# A nanobody against a putative bacterial 4-hydroxy-4-methyl-2-oxoglutarate aldolase

The surface covered by the binder comprised one face of a helix, neighbouring strand segments and the loops beside them, and it mixed aromatic side chains with acidic ones. The target was a putative bacterial 4-hydroxy-4-methyl-2-oxoglutarate aldolase, possibly one domain of it, and the binder was a 124-residue nanobody (VHH). All structures were computed models, and all binding outcomes were predictions drawn from them, not measurements.

Target sequence: MQEIIEGLKRFDTATVFNALVLKLGLPNEEYTDHTIRCLLPELGSAVGFAVTAQVTTNDADGSGLEWLDYYAYLESQPGPLLAVLQDVDSRPGRGASFGDGMARVHRRLGVAGVLVEGTVRDLAGIGQVGLPVWALGTVPGHGVFRVIGFGGPVRVGQLTIHPGDLLMADGDGCVRIPVEQAADVLRLAGEVRAKEQAIFDFYAAPDFSVARMRAQTR

Starting binder sequence: QVQLVESGGSLVQPGGSLRLSCAASGRTRGIVGMGWFRQAPGKEREFVAAIVWFSGRTNYADSAKGRFTLSRDNTKNTVYLQMNSLKPDDTAVYYCAAQLFYTGSESAEAYDYWGQGTQVTVSS

This is the structural model for those sequences.
């Protein structure tokens, strides 16, 4: 599995998605929608297994759990990890679900990236930690910040993520890769890249024309 | 795809002690919490104790506090319920249960897998 994960990092999510279509067909919507933005694109991509939590950011009354219990859950999981936080506050997104203090702990626990259905803060500080983040955007504060559940399914954009799902994220968002298909998807991603390179070489040729393009498809 | 097997249930006199065991097998990587419930004849299944699997932090029903101790052995995927100062009211079938989504709930509906139960009888 480690070699497959390292191999996947050599591709982008669009190429991996095309490989998924070759393997599994259409329709396929196993990816985040446009609401989930890559907030630190200079940090590159992340590939890893999902660890999941639900949080509230400002709700005053809650039966919140111990943050130590969530961090013990993260520490116990085989990496590399992608942490996935869903803001389930009564008004989601009004407060930050992630910040630079959390980034320090997550990094020390082997987390390679964080996906947030919600907002984050301290983006410069998170960047200094070297931890890529995907979220709806940023806000400067939160109220009483609580973890209220972990280890179950969470939603990020249009994608419902289960703990242990294999995820790949980059500047375009996040795609889920069925673990049992990951070796085939990696192989097919290489084939997609080779076909695309041949097509791009054709587009770059000095004799390119729409007429020649039409002739090639015949 | 998780199997839970309880053991250690027995007949014991009031004031006695008993240790229950629950071994988890199968696809145990998803377990984030484990607990014990009990059911006396003609009564609803009630929460006894739970442990956060990875941290080891425990919580107890009021009826168990001070008398029962829940612990774990992650190397054997096993939890133990040490029951001291047993009373006739503790007579029940004791069930081990596992959670795949930890919320801190004491409700049986929050538990995804259940053992077969082990009988504890406190009688002279």
């Amino acid at each position: 599995m480690q070699e497959i994960i390292e191999g996947l990092k050599r591709f982008d999510t669009a190429t991996v998605f095309n490989a998924l279509v070759l393997k599994l067909g259409l329709p396929n919507e196993e990816y985040t929608d446009h609401t989930i933005r890559c907030l630190l694109p200079e940090l590159g991509s992340a590939v890893g297994f999902a660890v999941t939590a639900q949080v509230t950011t400002n709700d005053a009354d809650g039966s919140g759990l111990e943050w130590l219990d969530y961090y013990a859950y993260l520490e116990s999981q085989p990496g590399p990890l992608l942490a996935v936080l869903q803001d389930v506050d009564s008004r989601p997104g009004r407060g930050a679900s992630f910040g630079d203090g959390m980034a320090r702990v997550h990094r020390r626990l082997g987390v390679a990236g964080v996906l947030v259905e919600g907002t984050v803060r301290d983006l410069a500080g998170i960047g200094q930690v070297g931890l890529p983040v995907w979220a709806l955007g940023t806000v400067p504060g939160h109220g009483v910040f609580r973890v209220i559940g972990f280890g179950g399914p969470v939603r990020v954009g249009q994608l419902t993520i289960h703990p242990g799902d294999l995820l790949m994220a980059d500047g375009d968002g996040c795609v889920r890769i069925p673990v049992e298909q990951a070796a085939d998807v990696l192989r097919l991603a290489g084939e997609v890249r080779a076909k695309e390179q041949a097509i791009f070489d054709f587009y770059a040729a000095p004799d390119f024309s729409v007429a020649r393009m039409r002739a090639q498809t015949r | 795809q998780v199997q839970l097997v309880e053991s250690g249930g027995s007949l014991v006199q009031p004031g006695g002690s008993l240790r229950l065991s629950c071994a988890a097998s199968g696809r145990t990587r998803g377990i984030v919490g484990m607990g014990w419930f009990r059911q006396a004849p003609g009564k609803e299944r009630e929460f006894v104790a739970a442990i956060v699997w990875f941290s080891g932090r425990t919580n107890y029903a009021d009826s168990a506090k001070g008398r029962f101790t829940l612990s774990r052995d992650n190397t054997k995927n096993t939890v133990y319920l040490q029951m001291n100062s047993l009373k006739p009211d503790d007579t029940a079938v004791y069930y081990c249960a596992a959670q795949l989504f930890y919320t801190g709930s004491e409700s049986a509906e929050a538990y995804d897998y259940w053992g077969q139960g082990t009988q504890v009888t406190v009688s002279s």

Residues were numbered sequentially along each chain, without an antibody numbering scheme. At the start, binder Val32 in CDR1 lay against target Tyr73. In CDR2, Val52, Ser55 and Arg57 gathered around target Asp69, while Phe54 rested on the helix. In CDR3, Phe101 and Tyr102 covered the region around target Phe150. Each step mutated the working design, meaning the best binder so far, and was compared with it.

## The aromatic patch and its rim

Step 1. Relative to the starting design, Phe54Pro made the predicted interaction with the target stronger. The phenylalanine had lain against target Ala72, Tyr73 and Ser76. Proline kept the first two contacts and exchanged Ser76 for Phe150. Its compact ring may have let CDR2 settle closer to the target's aromatic residues while stiffening the loop. Pro54 was carried forward.

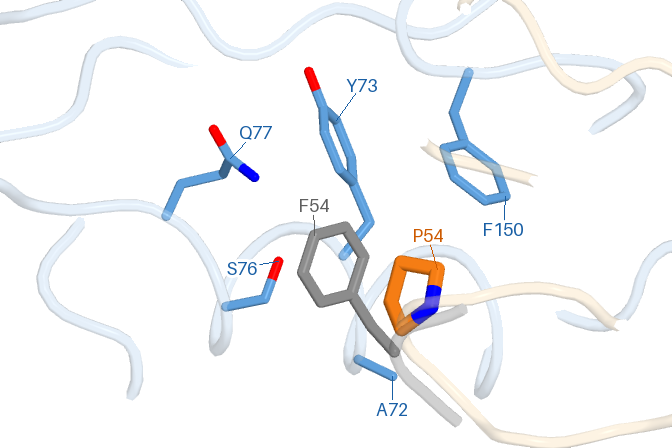
Phe54Pro near target Ala72, Tyr73, Ser76 and Phe150, with the old side chain in gray, the new one in orange and target residues in blue. These views use one predicted model apiece and draw its polar contacts as dashes; the text follows the consensus of the predictions, so the two can differ.

Step 2. Thr103Ala in the binder was predicted to weaken binding greatly. Threonine had only grazed target Ser63, Ile148 and Gly149, and alanine grazed Ile148 alone. However, binder Phe101 also lost its contacts with target Gly149 and Phe150, suggesting that the branched, hydroxyl-bearing threonine helped hold CDR3 in shape. Thr103 was retained.

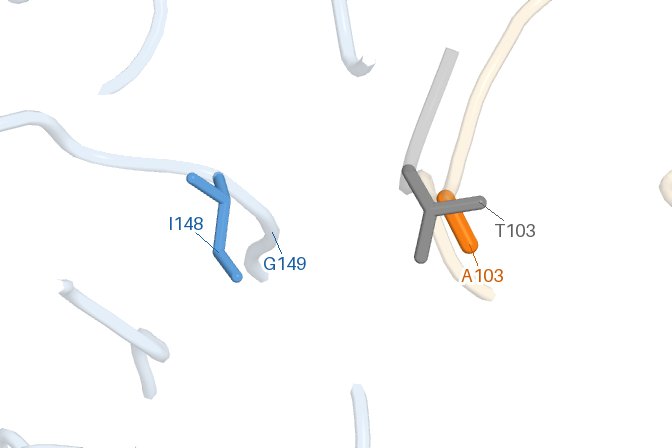
Thr103Ala beside target Ile148 and Gly149.

Step 3. Following Val32Ile, the complex showed severely impaired binding in the prediction. Both side chains contacted target Tyr73 and Phe150, but the binder sat differently on the target after the change. The extra carbon on an already branched side chain may have fitted poorly against the two rings. The mutation was discarded.

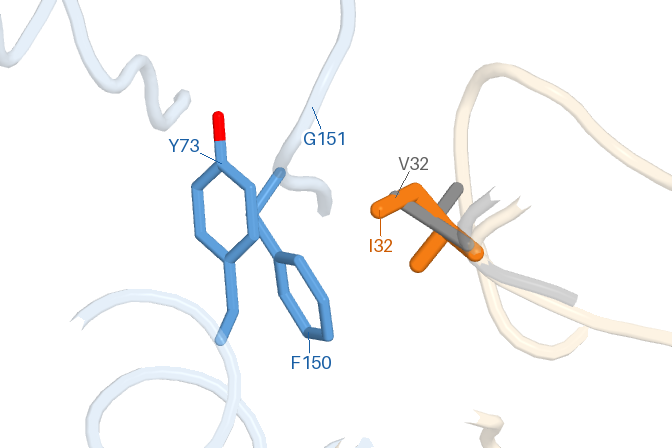
Val32Ile with target Tyr73, Phe150 and Gly151.

Step 4. Compared with the working design, Val52Phe made the modelled interaction much weaker. Like valine, phenylalanine lay against target Asp69 and Phe150. Elsewhere, binder Ser55 lost all contact with Asp69, including its hydrogen bond, and binder Val32 parted from Phe150. The large ring probably wedged its neighbours away from the surface, and Val52 stayed.

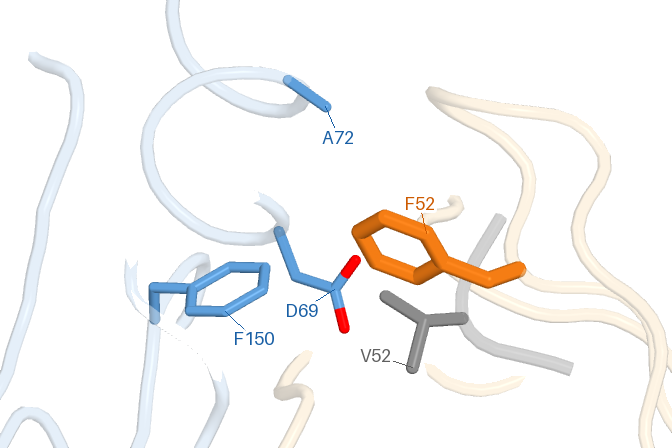
Val52Phe among target Asp69, Ala72 and Phe150.

Step 5. Arg29Tyr, in CDR1, was expected to weaken binding. Arginine had rested against target Pro78, whereas tyrosine only brushed Gln77. A long, flexible side chain may have reached this outlying loop more easily than a rigid ring could. Arg29 was kept.

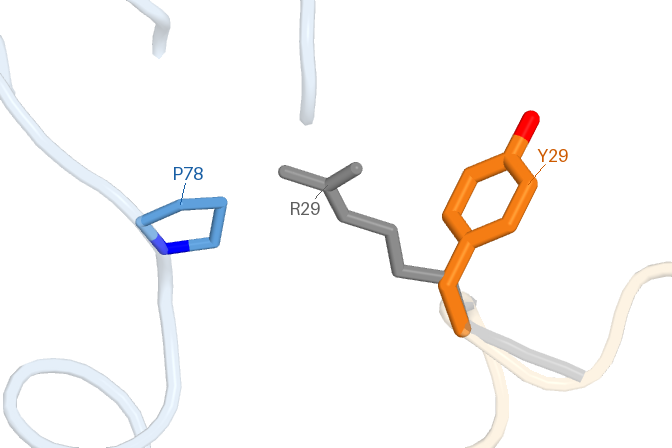
Arg29Tyr next to target Pro78.

## The helix face from Asp69 to Tyr73

Step 6. With Pro54Tyr + Ser55Asn, predicted binding was sharply impaired. Proline had contacted target Ala72, Tyr73 and Phe150, and serine had hydrogen-bonded to Asp69. The variant could not be placed reliably on the target, so its contacts were unknown. Enlarging two adjacent residues may have crowded the helix, although this step could not apportion the loss. Neither mutation was adopted.

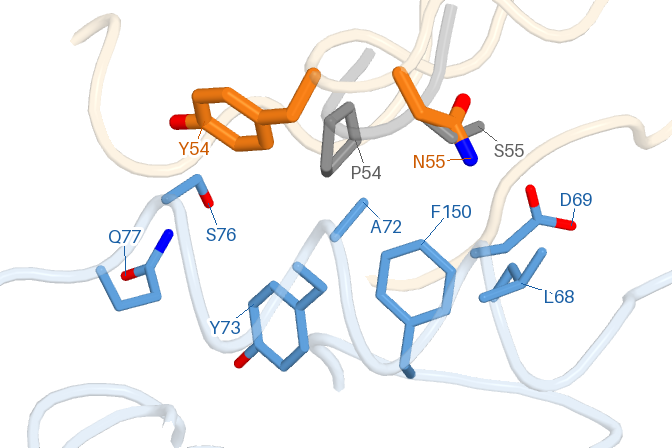
Pro54Tyr + Ser55Asn, overlaid on the earlier design's pose, with target Asp69, Ala72, Tyr73 and Phe150.

Step 7. Relative to the working design, Val32Ala + Arg57Ser made the computed interaction far weaker. Alanine lost valine's contact with target Tyr73 and scarcely reached Phe150. Arginine had formed a salt bridge with target Asp69, hydrogen-bonded to the Gly64 backbone and lain along Glu66, while serine offered only a hydrogen bond to Asp69. Either truncation could have been responsible, and the pair was rejected.

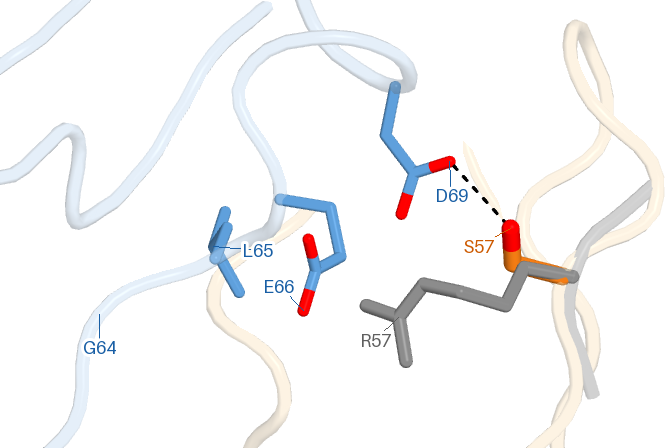
Arg57Ser, from Val32Ala + Arg57Ser, with target Gly64, Leu65, Glu66 and Asp69.

Step 8. Ser55Arg in the binder weakened predicted binding drastically. Serine had sat against target Asp69 and hydrogen-bonded to it, but the arginine variant gave no dependable model of the complex. Although a positive charge might seem suited to an aspartate, the site probably lacked room for so long a side chain. Ser55 remained.

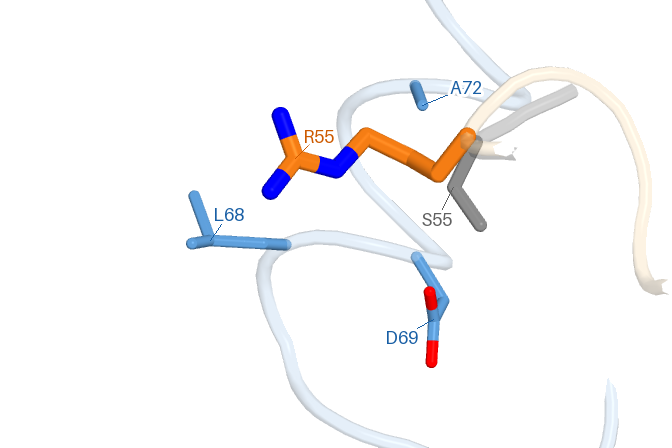
Ser55Arg near target Leu68, Asp69 and Ala72.

Step 9. Following Arg57Asn + Leu100Thr, the complex showed improved binding in the model. Asn57 gave up arginine's salt bridge and its contacts with target Gly64 and Glu66, instead lying against Asp69 and hydrogen-bonding to it. Thr100 skimmed target Gly151 and Gly152, as leucine had, and now also Phe150. A short amide may have suited Asp69, or threonine may have suited the CDR3 loop, but their contributions were not separated. Both entered the working design.

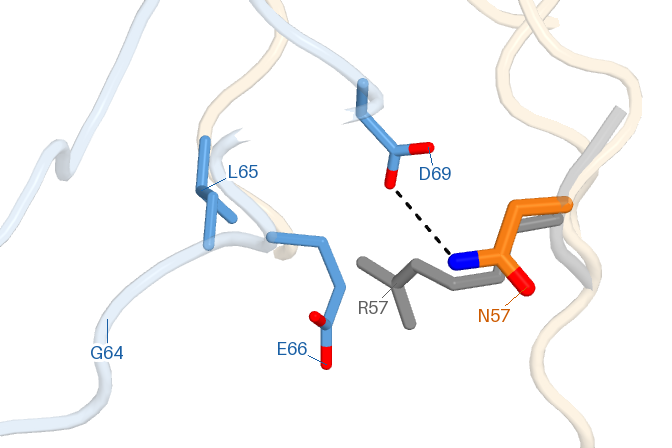
Arg57Asn, from Arg57Asn + Leu100Thr, with target Gly64, Leu65, Glu66 and Asp69.

Step 10. Against the updated working design, Val32Asn made the predicted interaction stronger. Asparagine contacted target Tyr73 and Phe150 just as valine had, so the contacts alone did not explain the gain. Its flat amide may have fitted against the rings better than the branched hydrocarbon of valine or isoleucine, while reaching farther than alanine. Asn32 was carried forward.

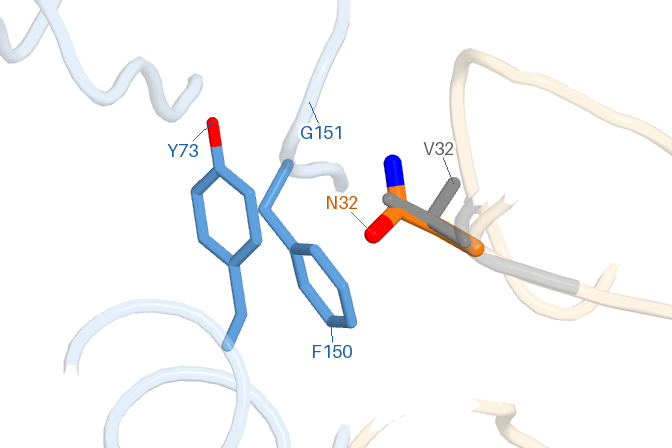
Val32Asn with target Tyr73, Phe150 and Gly151.

Step 11. Ser55Asn, this time alone, was predicted to weaken binding. Asparagine preserved the hydrogen bond to target Asp69 but leaned on Ala72, where serine had leaned on Asp69 itself. Together with the arginine result, this suggested that a small side chain mattered here as well as the hydrogen bond. Serine was again retained.

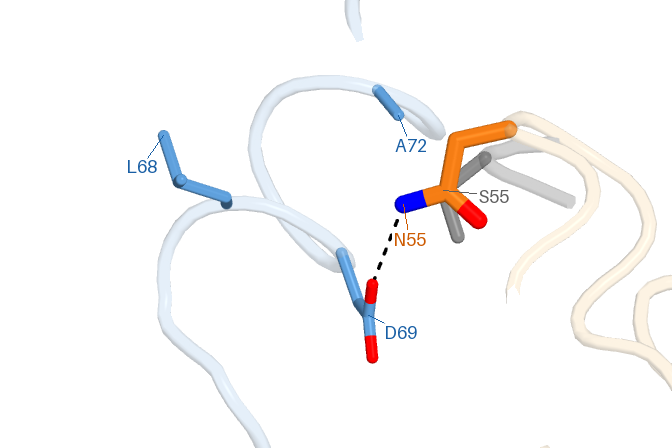
Ser55Asn near target Leu68, Asp69 and Ala72.

## The Leu65–Phe150 surface and flanking loops

Step 12. After Tyr102Lys, modelled binding was greatly impaired. Tyrosine had lain against target Leu65 and Phe150, and its backbone had hydrogen-bonded to that of Phe150. With lysine, the binder's position on the target was too uncertain to assign contacts. A flexible, charged chain was probably a poor substitute for a ring on this hydrophobic surface. The mutation was dropped.

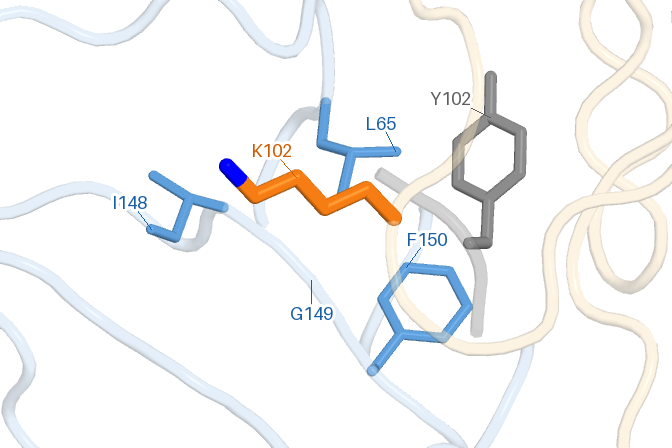
Tyr102Lys among target Leu65, Ile148, Gly149 and Phe150.

Step 13. Relative to the working design, Asn57Arg + Tyr102Lys made the expected interaction much weaker. In place of asparagine's hydrogen bond to target Asp69, arginine formed salt bridges with Glu66 and Asp69 and bonded to the Gly64 backbone. Lysine lost tyrosine's contacts with target Leu65 and Phe150, backbone hydrogen bond included, and only grazed Ile148 and Gly149. Binder Val52 and Pro54 gained contact with Phe150, while Asn32 lost Tyr73. Since Tyr102Lys alone had been very damaging, the salt bridges apparently could not compensate for it. The working design was unchanged.

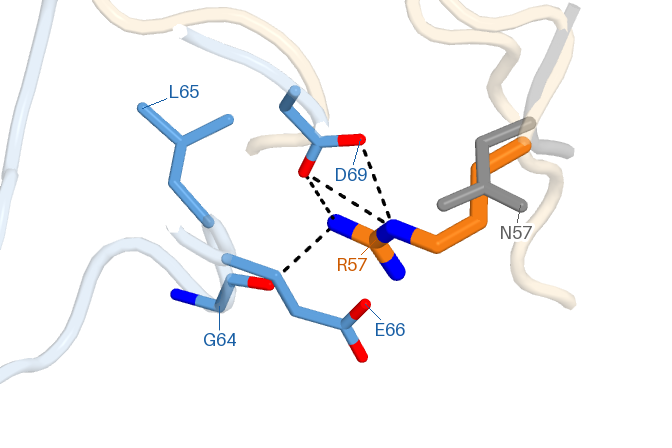
Asn57Arg, from Asn57Arg + Tyr102Lys, with target Gly64, Leu65, Glu66 and Asp69.

Step 14. Gly104Asp in the binder left predicted binding essentially as it was. Glycine had made glancing contact with target Leu65, and aspartate had no persistent partner. The new side chain probably faced solvent, where its charge mattered little. With no clear gain, Gly104 was kept.

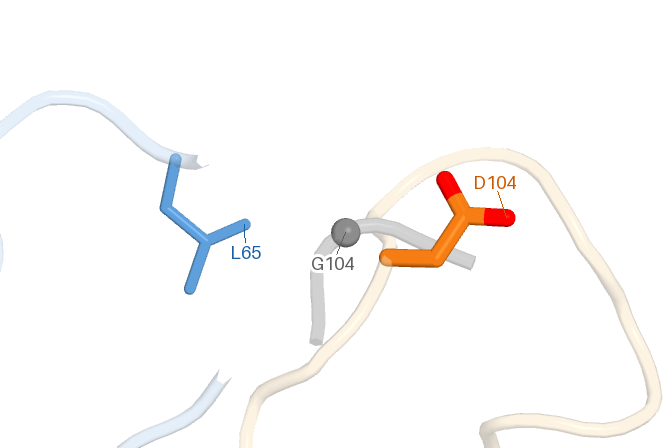
Gly104Asp near target Leu65.

Step 15. Following Arg29Ile + Val52Ala, the complex showed much poorer computed binding. Arginine had by then only brushed target Gln77 and Pro78, and isoleucine made no lasting contact. Alanine scarcely reached target Asp69, against which valine had rested, although binder Pro54 gained contact with Phe150. A gap at position 52 was a plausible cause, but the change at 29 could also have contributed. Both mutations were set aside.

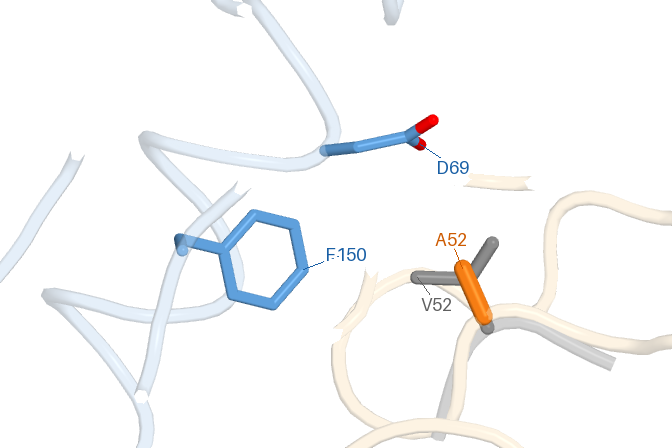
Val52Ala, from Arg29Ile + Val52Ala, with target Asp69 and Phe150.

Step 16. Compared with the working design, Tyr102His made the predicted interaction weaker. Histidine preserved the contacts with target Leu65 and Phe150 and the backbone hydrogen bond, which may explain why it cost less than lysine. Its smaller, more polar ring presumably covered the hydrophobic surface less well than tyrosine did. Tyr102 was retained.

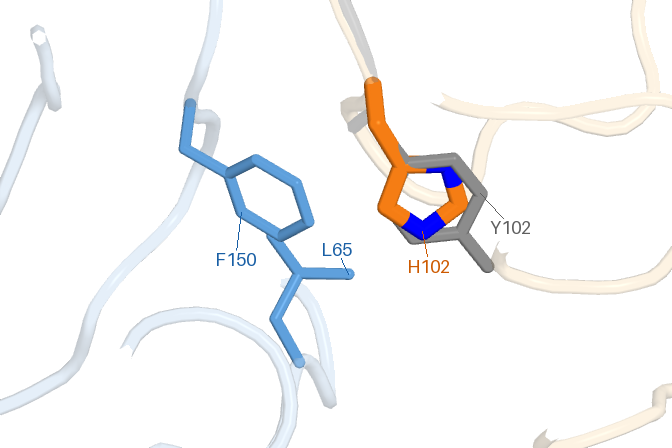
Tyr102His with target Leu65 and Phe150.

## The assembled interface

The best design was the one reached in step 10, carrying Val32Asn + Phe54Pro + Arg57Asn + Leu100Thr. It was predicted to bind far better than the starting nanobody, and its interface was modelled with confidence.

Final binder sequence: QVQLVESGGSLVQPGGSLRLSCAASGRTRGINGMGWFRQAPGKEREFVAAIVWPSGNTNYADSAKGRFTLSRDNTKNTVYLQMNSLKPDDTAVYYCAAQTFYTGSESAEAYDYWGQGTQVTVSS

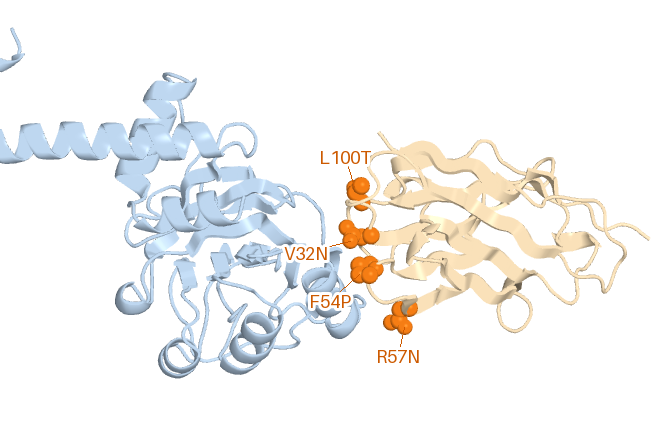
The whole final complex, with the target in pale blue, the binder in pale orange and side chains that differ from the start as orange spheres.

On the target's strand side, the predictions favored aromatic cover. Binder Phe101, never itself mutated, lay across target Gln54, Gly149, Phe150 and Gly152. Tyr102 covered target Leu65 and Phe150, paired with the Phe150 backbone and outperformed both histidine and lysine. Threonine was preferred to alanine at binder position 103, probably as support for the loop.

On the helix, the predictions favored compact side chains: binder Pro54 against target Ala72 and Tyr73, and the amide of Asn32 against Tyr73 and Phe150. Target Asp69 was best met by a medium-sized hydrophobic Val52 and two short, neutral hydrogen-bond donors, Ser55 and Asn57, although Asn57 was supported only jointly with Thr100. At the binder's rim, arginine was preferred to tyrosine at 29, and position 104 tolerated aspartate.

The modelled outcomes argued against isoleucine at binder position 32, a bulky ring at 52, larger residues at 55 and loss of the aromatic ring at 102. Alanine at 32 or 52 was also suspect, though tested only in pairs. Overall, the predictions favored close fit around target Asp69, Tyr73 and Phe150 over added bulk or charge.